# Shaping a minibinder against BH3063

A tyrosine on a loop, with a proline and a phenylalanine from a nearby helix for company, marks the site we are studying. The target is the BH3063 protein of Halalkalibacterium halodurans, and the binder is a 93-residue helical minibinder that meets it with helices 1 and 3.

Target sequence: MLVENGRMKCKTEEESDFYELLIQENLYPTLNYHVGSIPVHFALVPFKLALIERHSHMNEKRLMKRLKKRKWDVLFFSRERLATEHGRRLLVNDIYHILSQKPSFSLFETKKGLSH

Starting binder: HSAAEEAAEEAEDAALSELAERRQELSELRETVPYALEMLQDMLRKEPFSRSIRSRIRRMMRRLANYKSPDEGVALLLESARLKREAMAALAQ

Structure prediction before any mutation:
């Protein structure tokens, strides 16, 4: 992932501001990633965390279940949280909270289901 | 087309998709680590961290540069992000 390429994929100023904040916070976003057939606008691929904007008619429970099946966590957010610096920083705090719960913080603990 | 044939084709497509997904995830990791190393080095140049914190950042950079597995690489990226937050918080005090 190149930072300059990601900036070129941002379609609004709000998206650009959030993308830059994620970069500054060492979260390494990839724009417009796909987890299987699921489009993910802001993907933290190394951490398998999908940041998905809420839309009317979205089945969040089903979408979360599909992502979890592929071992991805998800954070749903509303677009208005991107409109202000305060909202964007609260989102980053939520992201770090989720990441702090991942088993990869324990390098010496055995994880079931080692992939091959 | 029978239903069994369609189910088998869907299962093969899903398996191929998972392999492609895994390759992309590994590619993202390979591209991210050099970027993370550059960001850590830049932070060391720009910020007046204590000797202890500088040592921890340099040790993190060595581990990131030499990760032995994808799982270790991911764990080290997470640890580096937390270390950056801790280091910057220490400067603010």
């Amino acid at each position: 992932m190149l930072v300059e390429n990601g900036r070129m994929k941002c379609k609004t100023e709000e998206e650009s501001d959030f993308y830059e904040l994620l970069i500054q916070e060492n979260l390494y976003p990839t724009l417009n990633y796909h987890v299987g057939s699921i489009p993910v606008h802001f993907a933290l691929v190394p951490f398998k965390l999908a940041l998905i904007e809420r839309h009317s008619h979205m089945n969040e429970k089903r979408l979360m279940k599909r992502l979890k099946k592929r071992k991805w966590d998800v954070l749903f957010f509303s677009r208005e949280r991107l409109a202000t610096e305060h909202g964007r920083r609260l989102l980053v705090n939520d992201i770090y909270h989720i990441l702090s719960q991942k088993p990869s913080f324990s390098l010496f603990e055995t994880k079931k289901g080692l992939s091959h | 087309h029978s239903a069994a044939e369609e189910a088998a084709e869907e299962a093969e497509d899903a398996a191929l998709s998972e392999l492609a997904e895994r390759r992309q995830e590994l590619s993202e990791l390979r591209e991210t680590v050099p970027y993370a190393l550059e960001m850590l080095q830049d932070m060391l140049r720009k910020e007046p961290f204590s000797r202890s914190i500088r040592s921890r950042i340099r040790r993190m950079m060595r581990r990131l540069a030499n990760y032995k597995s994808p799982d270790e690489g991911v764990a080290l990226l997470l640890e580096s992000a937390r270390l950056k937050r801790e280091a910057m918080a220490a400067l603010a005090q």

All structures and binding outcomes here come from computation, and none has been measured. Each mutant is built from and compared with the template, the best design so far. Edits always refer to binder residues.

## 1. A75->S

Q: What happens when A75->S adds a hydroxyl to helix 3?

A: The predicted effect is about neutral, and the template stays. Alanine only grazes the target's S104, and serine only grazes its F108. Neither small side chain is much engaged, which probably explains the indifference.

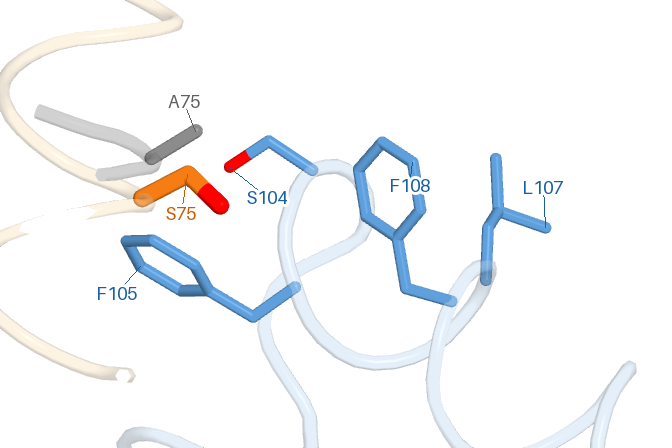
A75->S near target S104, F105, L107 and F108, with the old side chain gray, the new one orange and target residues blue. In every panel, a dashed line is a polar contact in that particular model; the text goes by what most predictions agree on, which may be fewer bonds.

## 2. E31->G

Q: What does removing a helix 1 side chain with E31->G do?

A: Predicted affinity is essentially unchanged, so the edit is not kept. Glutamate rests against the target's M1, which glycine scarcely reaches. Binder E25 also loses its hydrogen bond to target W72. Neither contact appears to contribute much.

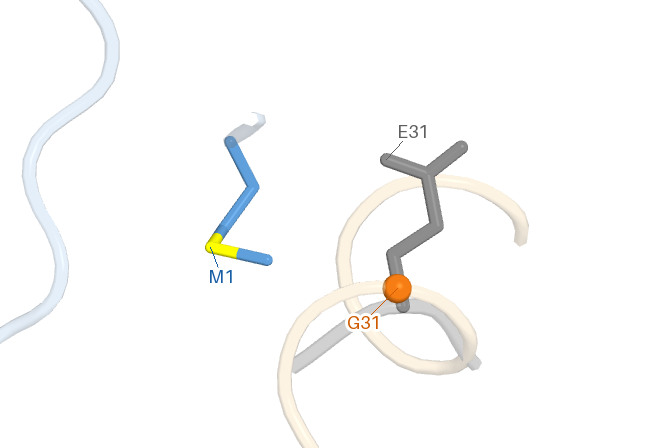
E31->G beside target M1.

## 3. Q24->E

Q: How does Q24->E, an amide-to-acid swap on helix 1, fare?

A: It is computed to be unfavorable. Both side chains lie against the target's Y33. The bond from binder E25 to target W72 disappears, but mutant 2 tolerates that loss. A possible reason is that a charge is harder to shelter against an aromatic ring than a neutral amide is.

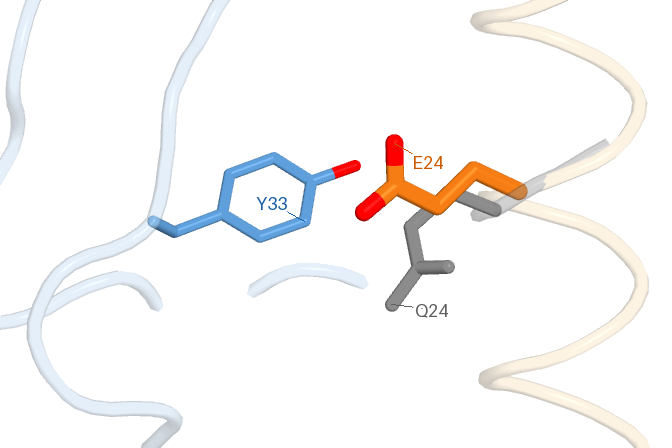
Q24->E beside target Y33.

## 4. L77->W, E79->M, R85->N

Q: What comes of combining L77->W, E79->M and R85->N on helix 3?

A: The mutant scores far below the template, and its position on the target cannot be reliably modelled. In the template, L77 nestles among the target's Y28, P46 and F47, E79 brushes F105, and R85 lies along Y96. Tryptophan may crowd the leucine's space, and asparagine may be too short to cover the tyrosine, but neither edit is tested alone.

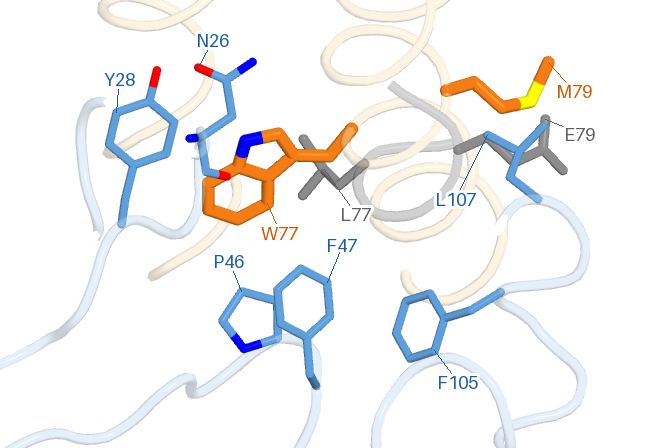
L77->W and E79->M, with target Y28, P46, F47 and F105 among the residues drawn.

## 5. E31->Y

Q: How does an aromatic ring on helix 1, E31->Y, compare?

A: Predicted affinity is lower. Glutamate's contact with the target's M1 goes, and tyrosine finds no lasting partner. Since glycine gives up most of that contact at no apparent cost, the contacts alone do not explain the drop.

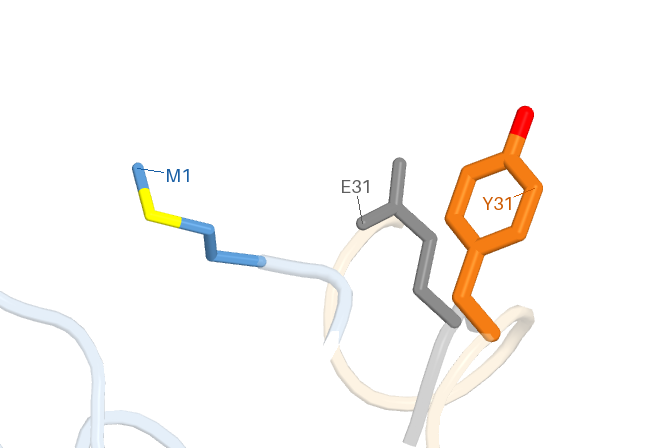
E31->Y beside target M1.

## 6. E25->N

Q: What if E25->N puts a shorter, neutral side chain on helix 1?

A: The edit is expected to reduce affinity. Glutamate leans on the target's V45, forms a salt bridge with K48 and hydrogen-bonds to W72. Asparagine manages only a hydrogen bond to K48. Binder E21, Q24 and V74 also lose hold of target R70, Y33 and P46, respectively, although binder R82 gains a salt bridge to target E109. Glutamate's reach and charge seem to steady this whole region.

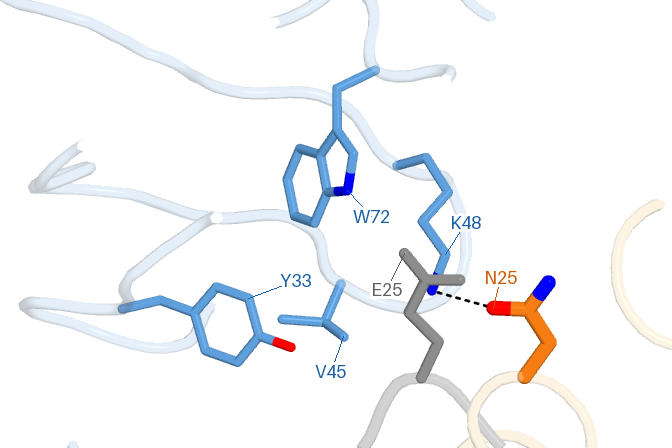
E25->N among target Y33, V45, K48 and W72.

## 7. R85->W

Q: What does tryptophan do on helix 3, in R85->W?

A: Its predicted effect is negative. Arginine lies along the target's Y96. Tryptophan keeps that contact and also reaches target E25 and K111, but the binder shifts on the target. The rigid ring may fit only at the expense of the original arrangement, so touching more residues need not help.

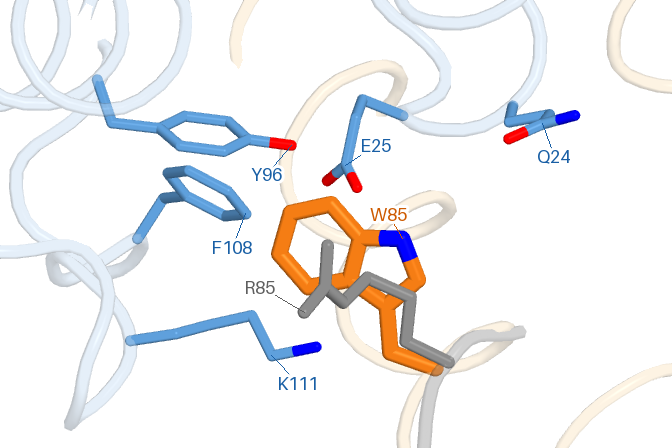
R85->W near target E25, Y96 and K111, with the old binder laid onto the new pose.

## 8. L77->I, R82->H, R85->W

Q: How do L77->I, R82->H and R85->W behave together on helix 3?

A: This mutant scores below the template. Isoleucine retains the target's Y28 and F47 but misses P46. H82 lacks even arginine's faint contact with target S100 and F105, while W85 stays against Y96. Elsewhere, binder A36 leaves target Y28, and hydrogen bonds vanish from binder E25 to target W72 and from binder K84 to target N26. R85->W is unfavorable by itself, so the other edits cannot be judged here.

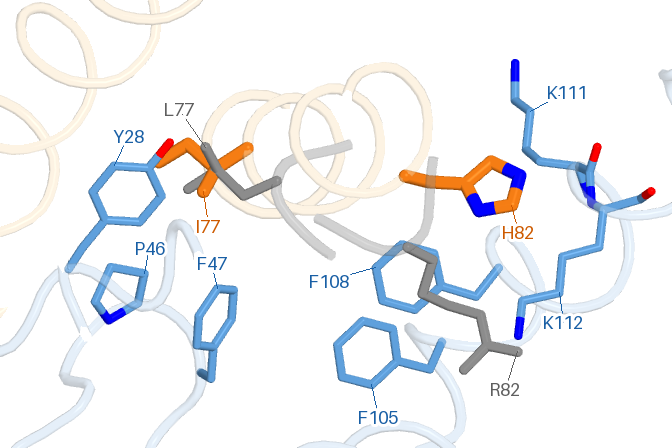
L77->I and R82->H, with target Y28, P46, F47 and F105 among the residues drawn.

## 9. E21->P

Q: What follows from E21->P, a proline in helix 1?

A: Predicted affinity is lower. Glutamate's salt bridge to the target's R70 is gone, and proline makes no stable contact. Binder E6 and E9 now engage target R62, while binder E25 and V74 let go of target W72 and P46. Proline removes a charge and cannot donate a backbone hydrogen bond to the helix, and either could be responsible.

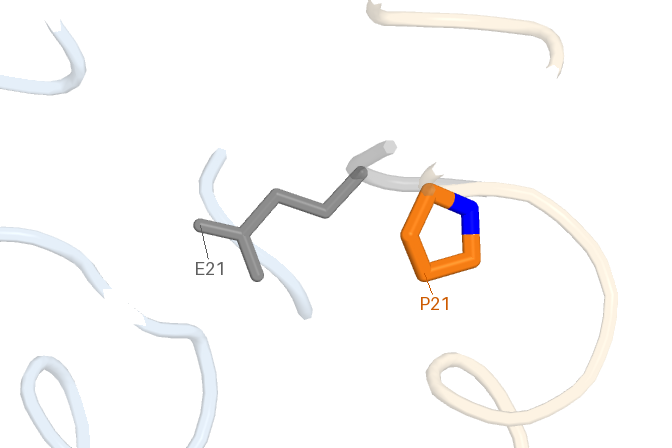
E21->P, with the old binder laid onto the new pose and no target residue close enough to draw.

## 10. L77->N, L78->M, R82->M

Q: Where do L77->N, L78->M and R82->M leave helix 3?

A: The combination is computed to be strongly unfavorable, with no dependable placement on the target. In the template, L77 covers the target's Y28, P46 and F47, and L78 covers F47, L99 and F105, while R82 is peripheral. A polar asparagine in this greasy patch is a plausible culprit, though the methionines may share the blame.

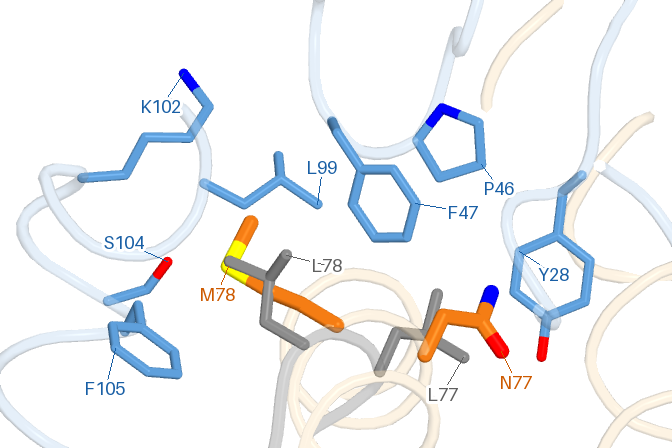
L78->M and L77->N near target Y28, P46, F47, L99 and F105.

## 11. S17->A, E25->R, E31->M

Q: What is the result of S17->A, E25->R and E31->M on helix 1?

A: They are expected to reduce affinity sharply, and the modelled complex becomes uncertain. Originally S17 just skims the target's G36, E31 meets M1, and binder E25 pairs with target K48. Arginine at 25 would set positive charge against positive charge. That reading agrees with mutant 6, although the edit is not isolated.

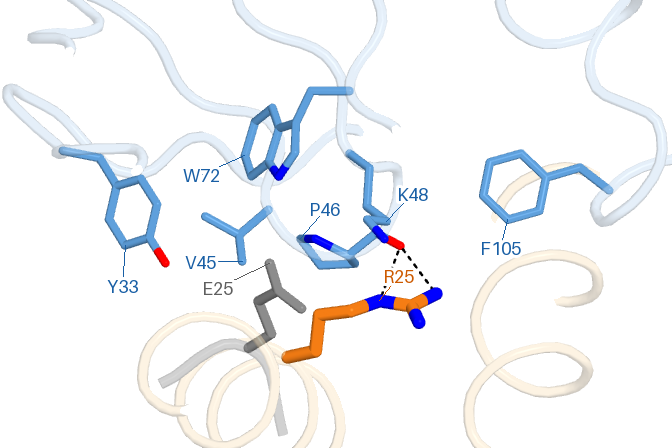
E25->R near target Y33, V45, K48 and W72.

## 12. A36->L, R82->P, R85->F

Q: What about A36->L on helix 1, with R82->P and R85->F on helix 3?

A: Predicted affinity is much lower, and no trustworthy binding arrangement emerges. The template has A36 against the target's Y28, R82 at the fringe near S100 and F105, and R85 against Y96. Leucine could crowd Y28, proline could distort helix 3, and phenylalanine could fit poorly, as tryptophan seems to. These possibilities cannot be separated.

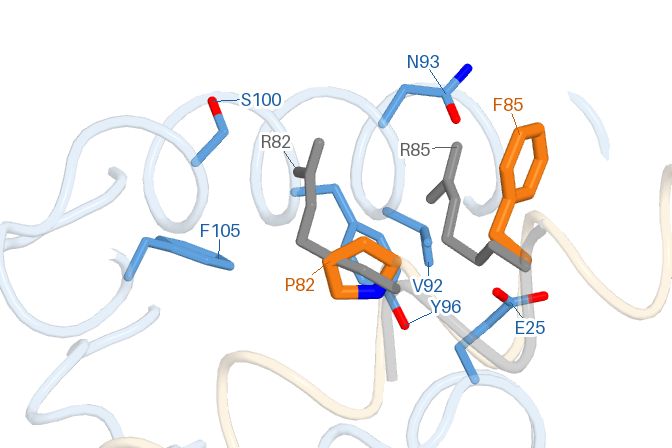
R85->F and R82->P near target E25, N93, Y96, S100 and F105, with the mutant laid onto the template's pose.

## 13. E21->L, V74->K, R85->H

Q: How does E21->L on helix 1 combine with V74->K and R85->H on helix 3?

A: The predicted effect is strongly negative, and the binder has no convincing position. Leucine cannot replace E21's salt bridge to the target's R70. Lysine brings a charge to where V74 meets target P46, and histidine shortens the side chain beside target Y96. Any of these could contribute.

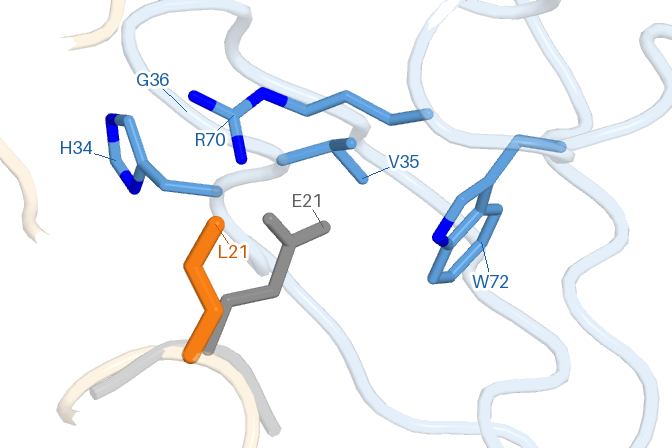
E21->L near target G36, R70 and W72.

## 14. Q24->V

Q: What does the branched side chain of Q24->V do on helix 1?

A: It is computed to be unfavorable. Valine touches the target's Y33 just as glutamine does, so the contacts offer no clear explanation. With glutamate also scoring lower, the position may prefer a side chain that is both long and uncharged.

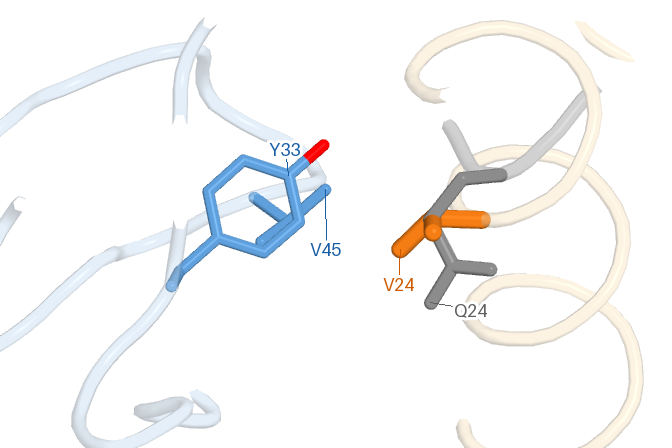
Q24->V near target Y33 and V45.

## 15. A36->S, M39->H, K84->H

Q: What happens with A36->S and M39->H on helix 1, plus K84->H on helix 3?

A: The mutant scores far above the template and replaces it, carrying all three edits forward. Position 36 trades alanine's contact with the target's Y28 for a serine hydrogen bond to N26. Methionine 39 touched target N26, and histidine extends this to target Q24. K84 hydrogen-bonded to target N26 and the backbone of target Q24; H84 bonds to target E25 and rests against both it and N26.

Binder Y35 also gains contact with target L2 and a backbone hydrogen bond to Y28. Binder L77 loses target Y28, and binder E25 loses target W72. Compact polar side chains seem to suit the polar stretch around N26, but no single edit can take the credit.

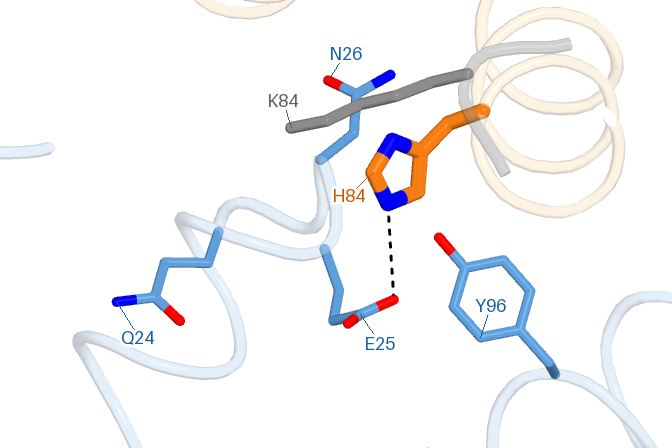
K84->H near target Q24, E25, N26 and Y96.

## 16. Y35->H

Q: How does a smaller ring on helix 1, Y35->H, affect the new template?

A: It is expected to enhance affinity, and this mutant becomes the template. Histidine gives up tyrosine's hydrogen bond to the backbone of target M1. It keeps the contacts with target L2, V3 and Y28, along with the backbone hydrogen bond to Y28. The backbone of binder A81 gains a hydrogen bond to target Y96. Perhaps the smaller ring lets the binder settle more comfortably.

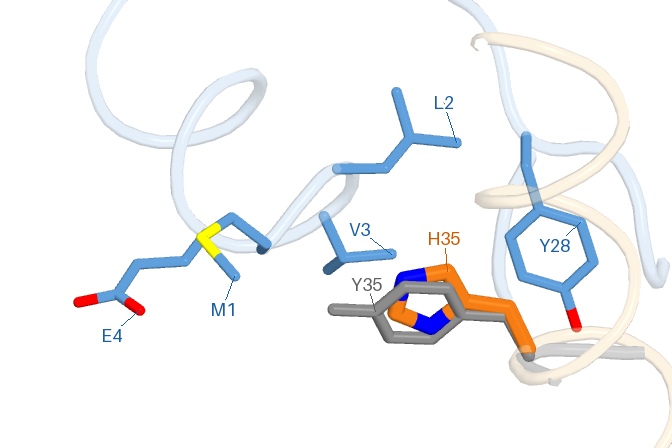
Y35->H among target M1, L2, V3 and Y28.

## 17. T32->I, L77->Y, L78->F

Q: What do T32->I on helix 1 and L77->Y and L78->F on helix 3 bring?

A: Predicted affinity is lower, so the template stays. Isoleucine keeps threonine's contacts with the target's Y28 and P46. Y77 retains P46 and F47, adds Y28, and hydrogen-bonds to the backbone of target N26 and Y28. F78 retains F47 and L99, exchanging target K102 for Y96 and F105.

Binder E25, H39 and V74 gain contacts too, but binder E28 leaves target Y33, E31 leaves L2, and S80 loses its backbone bond to N26. The added bulk may disturb the neighboring fit, though the contacts do not settle the cause.

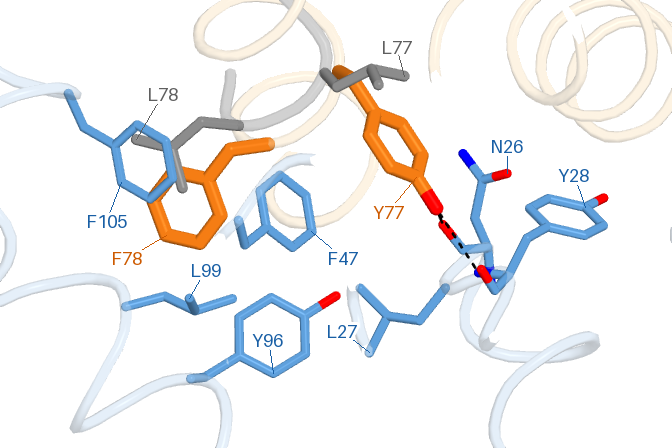
L78->F and L77->Y near target N26, Y28, F47, Y96, L99 and F105.

## What this target wants

The best design is mutant 16, carrying Y35->H, A36->S, M39->H and K84->H. It scores far above the starting binder, and its interface is modelled with confidence.

Final binder: HSAAEEAAEEAEDAALSELAERRQELSELRETVPHSLEHLQDMLRKEPFSRSIRSRIRRMMRRLANYKSPDEGVALLLESARLHREAMAALAQ

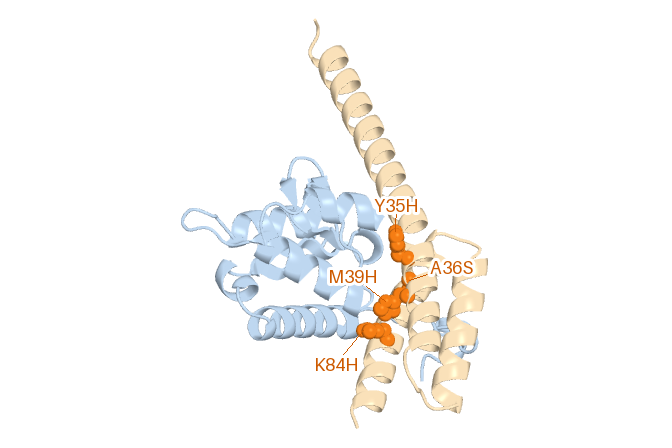
The final complex, with the target pale blue, the binder pale orange and side chains that differ from the start as orange spheres.

The predictions favor a hydrophobic center of moderate bulk, with binder L77 and L78 over target P46, F47 and L99, and T32 beside target Y28. Every mutant that replaces L77 scores lower, though always with other edits present.

Around the target's Q24, E25 and N26, they favor the compact polar set of binder S36, H39 and H84, supported by S80. At binder position 35, histidine is preferred to tyrosine against target L2, V3 and Y28.

At the edges, the predictions favor acids at binder 21 and 25, facing target R70 and K48, and glutamine at 24 against target Y33. Binder R85 is also worth keeping: in the final model it lies along target Y96, hydrogen-bonds to N93 and forms a salt bridge with target E25.

Serine at binder 75 and glycine at 31 are tolerated in the starting design. The predictions argue against removing those acids, putting proline in the contacting helices, and placing large rings at 31 or 85, even when a ring reaches more of the target.